# A nanobody against a tryptophan-bearing face of diguanylate cyclase

A tryptophan sits on a strand of the diguanylate cyclase from Clostridium putrefaciens, offering its broad ring to a binder. Around it lie hydrophobic side chains from a helix and another strand, loops containing glycine, and an acidic patch. Here a nanobody (VHH) is varied against that surface. All structures are generated by models, and the effects on binding are predicted from them, not measured.

Target sequence: MIDIDDFKIINDENGHLVGDNVLRDFSQFINHKVNAVNGWVGRYGGEEFLVSLPKMNKEDSLNFMEKIRLDIENLCFNYNKKYIKVTISCGIYEINGSEEIDEVFTKADRRLYNAKGKGKNRIEI

Starting nanobody: DVQLVESGGGVVQPGGSLRLSCVASGYTSGIFYTGWYRQAPGKEREKVAHILANGETYYADSAKGRFTISRDESKNTVYLQMNSLRPEDTAAYYCRATTARRGTSYWGQGTLVTVSS

The two are predicted to dock like this:
């Protein structure tokens, strides 16, 4: 589970049109990376996303998402000479298969919550 | 909202086969999890199989080797092919879909499967 850090601040400082552009460009970026490994991306909420990565254990998923986190950190979104930098926080949970999907969400969300509590711009496993 | 309609249930002899269908409508693009569940009279509902939007599948031990879950995205339909049916497979079978949007789950009305001589 992924959340764009400080997205409300981006909207407050730059307006909702810029915030919408950031969401669109971020969504396109994440879709491109995830689809390349036959994964799936869905929108969980306003600035929250779900990613499922097939045939990846916890360590593989961490390595994959850490590359994405670093790429996002190094990107600069440019809209009418405004340079917008964002970071993401991420919670990763490896599905057991036998678990109910509600438990999977709870565990992924707790890891995301921990990432935010530890200073954002990080992945918790 | 997502609406689910199950079909394909019926009465079959032991060793027979049935194919259950779960047709989704509404906000189907956000479905990331579809599961087949069953409930026999007096028993708790149990997961039989699931398929994720990424294509990965899971089967309960009672279903492995006999049941196959699959998806036809063009029809917004998830199937459960049940082979080598046994009397203990007799149950109401339910489809569950879970969307990415807040992890919300939707249930179908169920379809009855009876395996008897």
């Amino acid at each position: 589970m992924i959340d764009i850090d400080d997205f409300k601040i981006i909207n407050d400082e730059n307006g909702h049109l810029v915030g919408d552009n950031v969401l669109r460009d971020f969504s396109q970026f994440i879709n491109h990376k995830v689809n390349a490994v036959n994964g799936w991306v869905g929108r969980y909420g306003g600035e929250e996303f779900l990613v499922s990565l097939p045939k990846m254990n916890k360590e593989d998923s961490l390595n994959f998402m850490e590359k994405i986190r670093l790429d996002i950190e190094n990107l600069c979104f440019n809209y009418n000479k405004k340079y917008i930098k964002v970071t993401i926080s991420c919670g990763i949970y490896e599905i057991n298969g036998s678990e109910e999907i509600d438990e999977v969400f709870t565990k992924a969300d707790r890891r995301l919550y921990n990432a935010k509590g530890k200073g954002k711009n990080r992945i918790e496993i | 909202d997502v609406q689910l309609v199950e079909s394909g249930g019926g009465v079959v002899q032991p060793g027979g086969s049935l194919r259950l269908s779960c047709v989704a409508s509404g906000y189907t693009s956000g479905i990331f999890y579809t599961g087949w569940y069953r409930q026999a009279p007096g028993k708790e509902r149990e997961k039989v199989a699931h398929i994720l939007a990424n294509g990965e599948t899971y089967y309960a031990d009672s279903a492995k080797g006999r049941f196959t879950i699959s998806r036809d995205e063009s029809k917004n339909t998830v199937y459960l092919q049940m082979n080598s049916l046994r009397p203990e497979d007799t149950a109401a079978y339910y489809c569950r879909a879970t969307t990415a949007r807040r992890g919300t789950s939707y249930w179908g009305q169920g379809t009855l499967v009876t395996v008897s001589s």

Numbering is sequential along each chain, not by an antibody scheme. Every replacement is in the nanobody, and each variant is built from and compared with the current lead, initially the starting design.

## CDR3 and its neighbouring loops

The first variant combines T99I and S105L in CDR3, where T99 grazes target F105 and S105 grazes target I101 and D102. Predicted affinity falls. The new side chains only brush target F105 and D102, respectively, so they probably add hydrophobic surface without burying it.

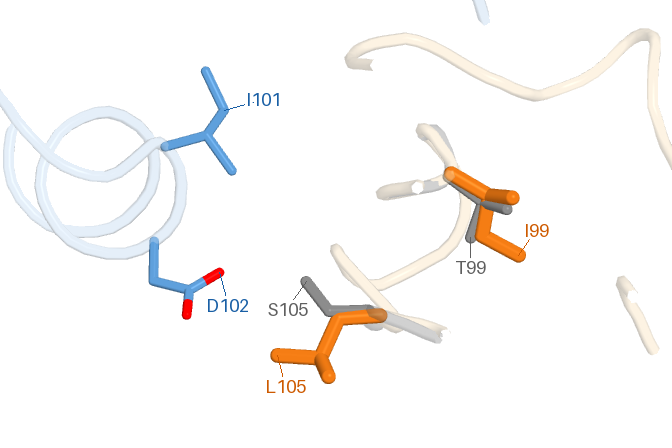
S105L and T99I near target I101 and D102, with old side chains gray, new ones orange and target residues blue. Dashes in these pictures mark polar contacts in a single prediction; the text follows the consensus of the predictions, so the two can differ.

Next come E56F and R102S. In CDR2, E56 rests against target P54 and hydrogen-bonds to the backbone of target K55. In CDR3, R102 lies against target Y44, shares a backbone hydrogen bond with it, and forms a salt bridge with target E48. The pair is expected to hurt badly. The variant cannot be placed reliably, leaving the cause uncertain, though phenylalanine cannot supply the side-chain hydrogen bond, nor serine the salt bridge.

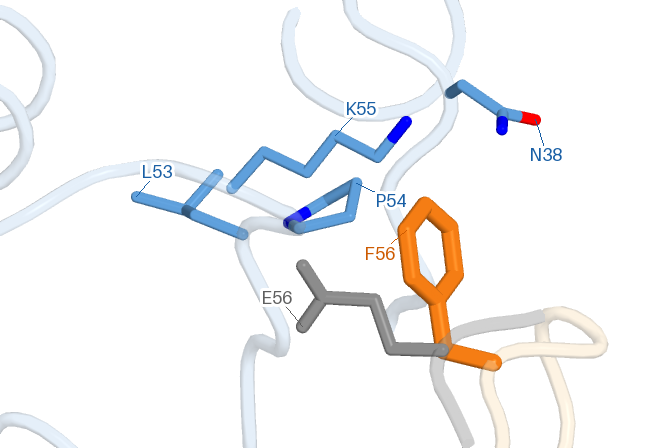
E56F beside target N38, L53, P54 and K55.

Y33V shrinks a CDR1 residue that leans on target I101, while T99I alters the faint contact with target F105. Predicted affinity falls sharply, and no dependable pose emerges. Valine may be too short to stand in for the ring, but its effect is not separated from that of T99I.

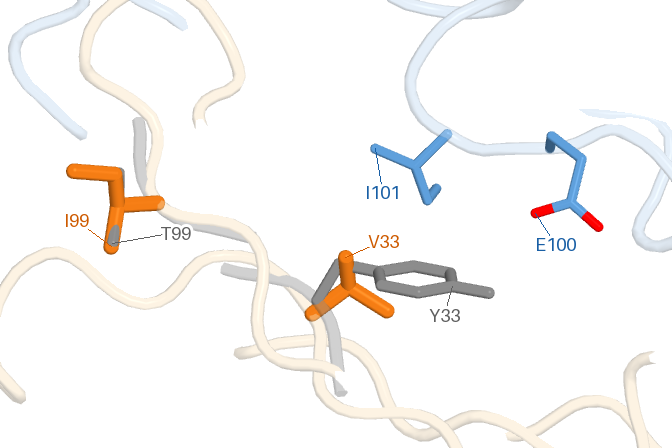
Y33V and T99I with target E100 and I101.

I31M and S105Q change two peripheral residues: I31 in CDR1 skims target W40, and S105 skims target I101 and D102. These replacements are expected to hurt. Methionine still only brushes W40, and glutamine only D102; such small contact changes do not explain the result.

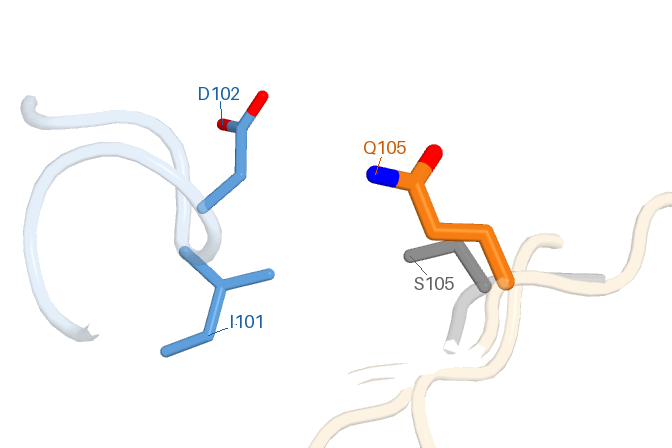
S105Q near target I101 and D102.

Y58V replaces a CDR2 ring lying on target G97 and S98, and R102P replaces the arginine that engages target Y44 and E48. A steep fall in predicted affinity follows. The binding arrangement is unresolved, but proline has no backbone NH to donate and valine offers no flat face, so either could contribute.

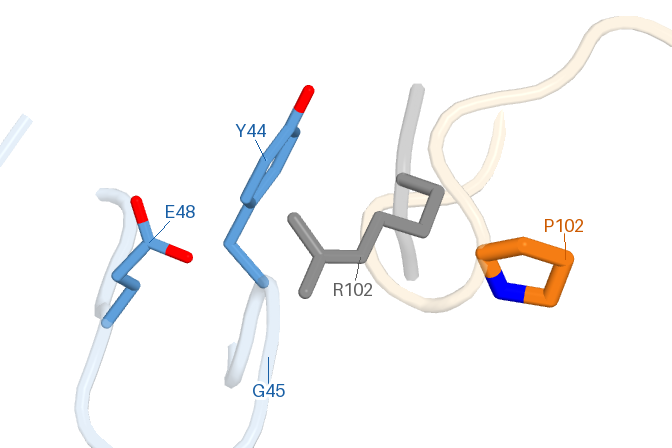
R102P, laid onto the earlier design's pose, with target Y44, G45 and E48.

## Around the tryptophan and the helix

N54P in CDR2 comes with R101Y in CDR3. Nanobody N54 hydrogen-bonds to target S52 and touches target P54, while R101 scarcely reaches target R43 and Y44. Predicted affinity rises, and this variant becomes the current lead. The new proline gives up the hydrogen bond but nestles against target W40, S52 and P54, and Y101 makes a backbone-to-backbone hydrogen bond with target R43. Proline rings often sit well against aromatic faces, so the gain may come from that fit, from the backbone pairing, or from both.

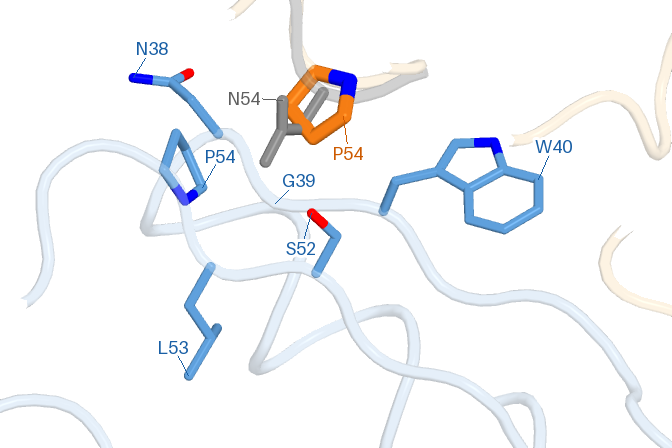
N54P among target N38, G39, W40, S52, L53 and P54.

Y33F and Y58F each remove a hydroxyl, one from the ring on target I101 and the other from the ring on target G97 and S98. Together they are expected to help, and both join N54P and R101Y in the current lead. The phenylalanines keep the same partners. Neither tyrosine shows a hydrogen bond to the target, so removing the hydroxyls plausibly lowers the cost of shedding water, although the share of each is unknown.

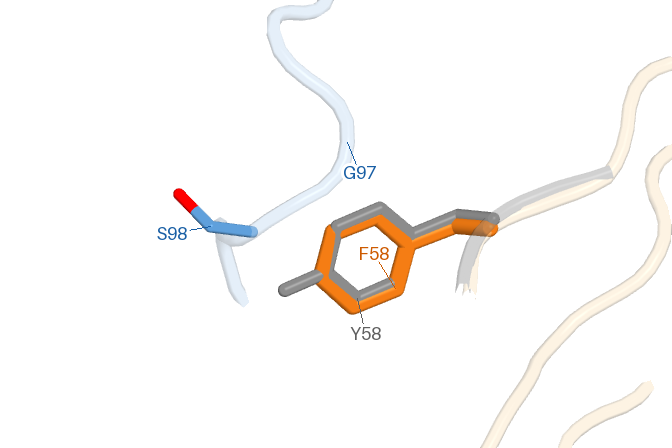
Y58F beside target G97 and S98.

F32Y adds a hydroxyl to the CDR1 ring surrounded by target W40, L50, S52, I101 and F105. Alongside it, L52G removes a CDR2 side chain that grazes target I95. Predicted affinity falls a long way. Y32 loses contact with target L50, and G52 has no consistent partner. A hydroxyl may be unwelcome in this largely hydrophobic hollow, and glycine may loosen CDR2.

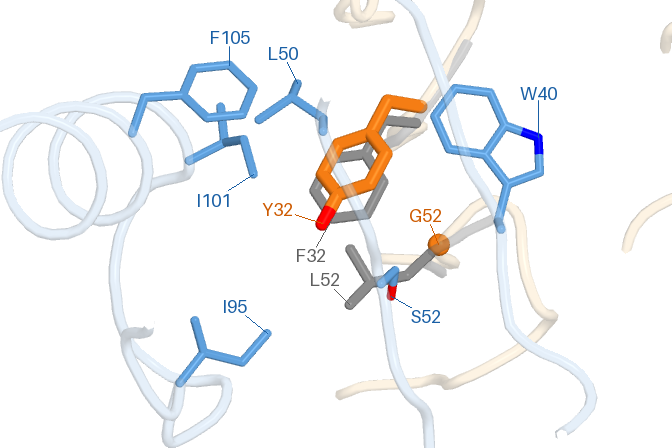
F32Y and L52G with target W40, L50, S52, I95, I101 and F105.

S29L enlarges a CDR1 residue at the fringe of target W40, and E56L replaces the glutamate that meets target P54 and K55. This combination is expected to hurt severely, and the model finds no trustworthy placement. Both variants with a nonpolar residue at nanobody position 56 fare poorly, which suggests that its hydrogen bond matters, though each carries a second replacement.

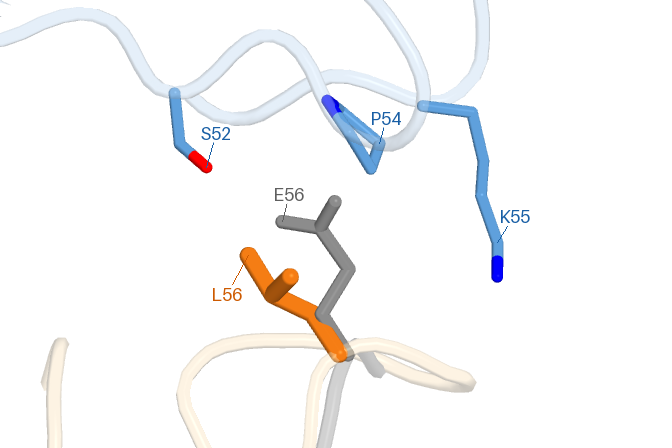
E56L near target S52, P54 and K55.

P54I exchanges the nanobody proline resting on target W40, S52 and P54, while G103P changes a CDR3 glycine that lightly meets target Y44 and F105. The fall in predicted affinity is large. I54 adds target G39 to its contacts, P103 presses on target Y44 and F105, and nanobody Y101 settles against target R43. However, nanobody A100 loses target G42 and L50. Proline may bend CDR3 out of a better fit, so added contacts need not mean a better interface.

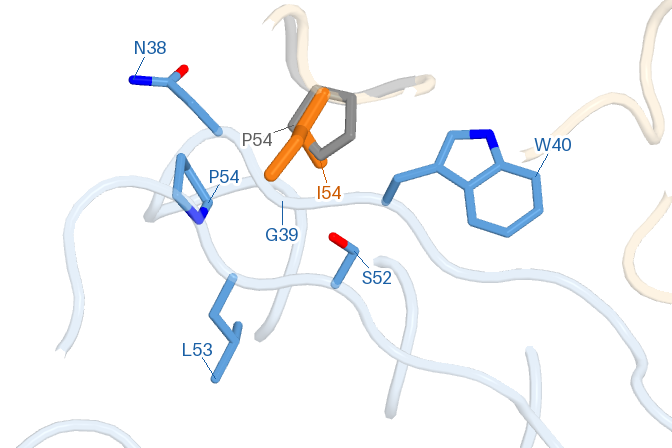
P54I with target G39, W40, S52 and P54.

## The helix and its adjoining loop

F33L and F58L put leucines in place of the rings on target I101 and on target G97 and S98. Predicted affinity falls steeply. L33 still meets I101, but L58 retains only G97. Nanobody Y37 also loses its packing against target E100, as does nanobody H50 against G97. The rings may therefore help seat their neighbours along this loop.

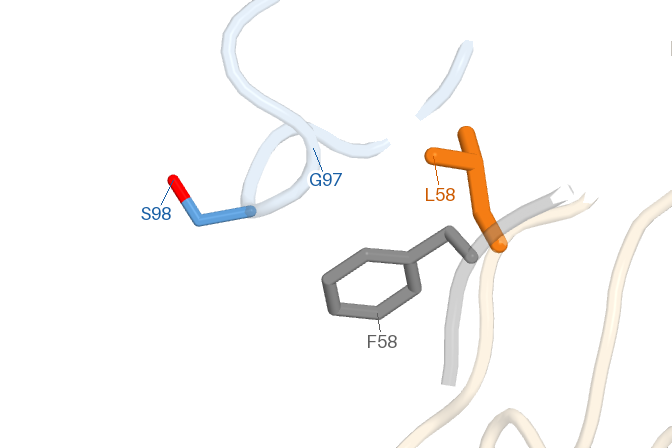
F58L beside target G97 and S98.

F33Y and P54N restore two starting residues, where F33 touches target I101 and the nanobody proline touches target W40, S52 and P54. The reversal is expected to hurt. Y33 keeps I101, and N54 regains the hydrogen bond to S52 but loses W40. This is consistent with a preference for nonpolar contact at one or both positions.

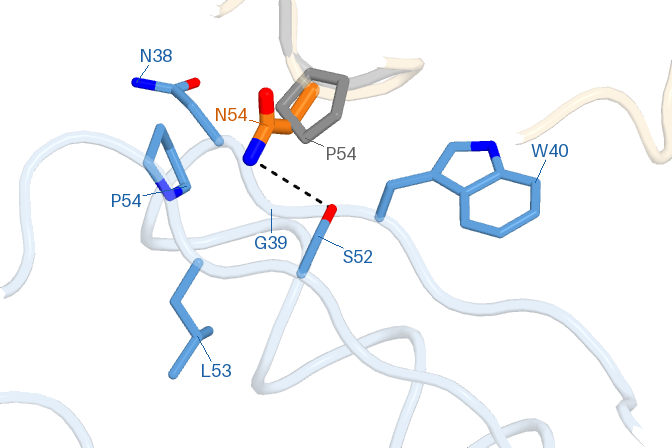
P54N among target N38, W40, S52 and P54.

## From the hydrophobic hollow to the flanking loops

F32V shortens the side chain spanning target W40, L50, S52, I101 and F105. R102E reverses the charge of a residue that, in the current lead, holds target Y44 through its backbone and no longer shows the salt bridge. Predicted affinity falls. V32 reaches only W40, and nanobody A100 loses target L50, while E102 preserves the backbone bond. An underfilled hollow is a likely cause, though a negative charge near target E48 could also count.

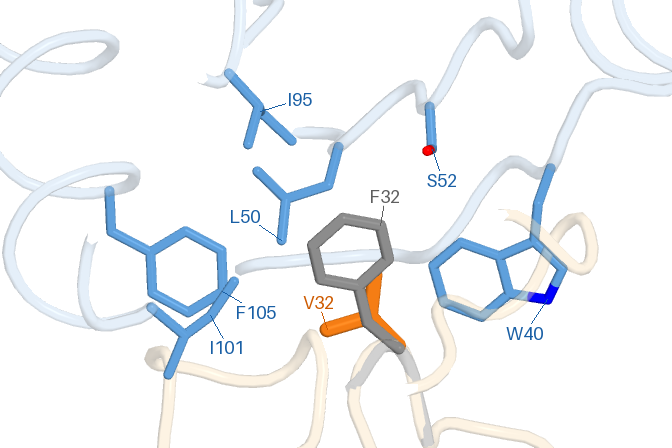
F32V with target W40, L50, S52, I101 and F105.

F58M replaces the ring on target G97 and S98, and R102H changes the residue paired with the backbone of target Y44. These two are expected to hurt. H102 keeps that pairing and adds another hydrogen bond to the Y44 backbone, but M58 loses S98. A flexible chain may cover this loop less well than a flat ring.

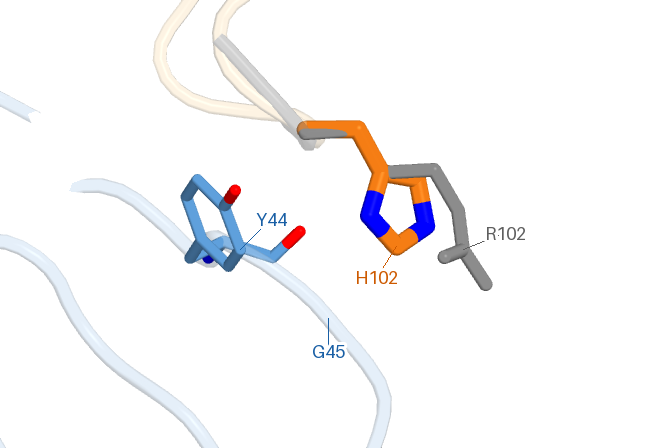
R102H beside target Y44 and G45.

F33L and F58D revisit the rings that meet target I101 and the G97–S98 loop. Here predicted affinity falls heavily, with no reliable pose to inspect. Beyond the loss of both aromatic faces, aspartate may be repelled by a loop that also carries target E99 and E100.

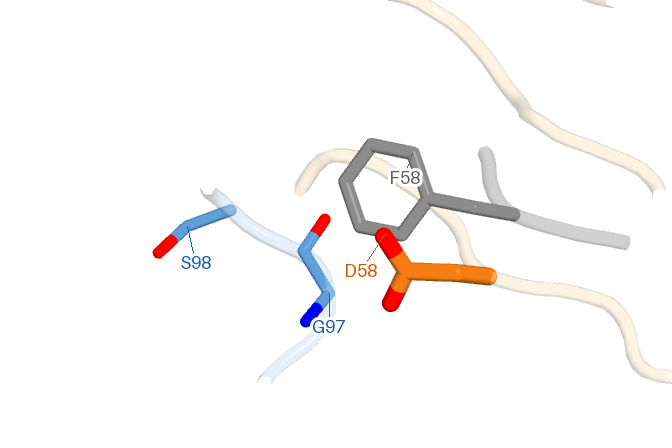
F58D near target G97 and S98.

Y101K and G103I both alter CDR3. Y101 pairs with the backbone of target R43 and rests on target G45, while G103 just reaches target Y44 and F105. The replacements are expected to hurt. K101 keeps the backbone bond but loses G45. I103 fits against Y44 and F105, yet nanobody F32 loses target S52 and F105. As with G103P, bulk here may gain local contact at the expense of packing elsewhere.

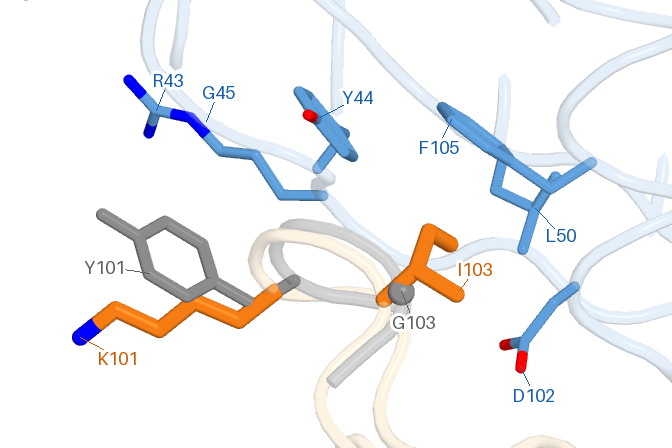
G103I and Y101K with target R43, Y44, G45 and F105.

## The whole interface

The best design overall carries Y33F, N54P, Y58F and R101Y, and its predicted affinity is far above that of the start.

Final nanobody: DVQLVESGGGVVQPGGSLRLSCVASGYTSGIFFTGWYRQAPGKEREKVAHILAPGETFYADSAKGRFTISRDESKNTVYLQMNSLRPEDTAAYYCRATTAYRGTSYWGQGTLVTVSS

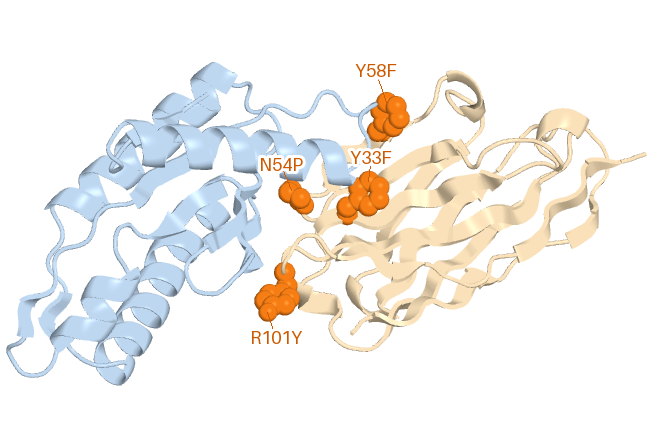
The final complex, with the target pale blue, the nanobody pale orange and side chains that differ from the start as orange spheres.

Because the replacements come in pairs, preferences at single positions remain inferences. The predictions favor a nonpolar centre: nanobody F32 filling the hollow between target W40 and the helix, proline at 54 against W40, and phenylalanines at 33 and 58 on target I101 and the G97–S98 loop.

Around that centre, the favored design keeps its polar contacts. Nanobody E56 bonds to the backbone of target K55, and CDR3 residues Y101 and R102 pair with the backbone of target R43 and Y44. Nanobody R96 forms salt bridges with target E100 and D102, while framework residues Y37 and K47 hydrogen-bond to the acidic loop, although no variant tests these three.

The predictions favor avoiding a smaller or more polar side chain at nanobody position 32, non-aromatic residues at 33 and 58, hydrophobic ones at 56, and added bulk at 103 or at the rim.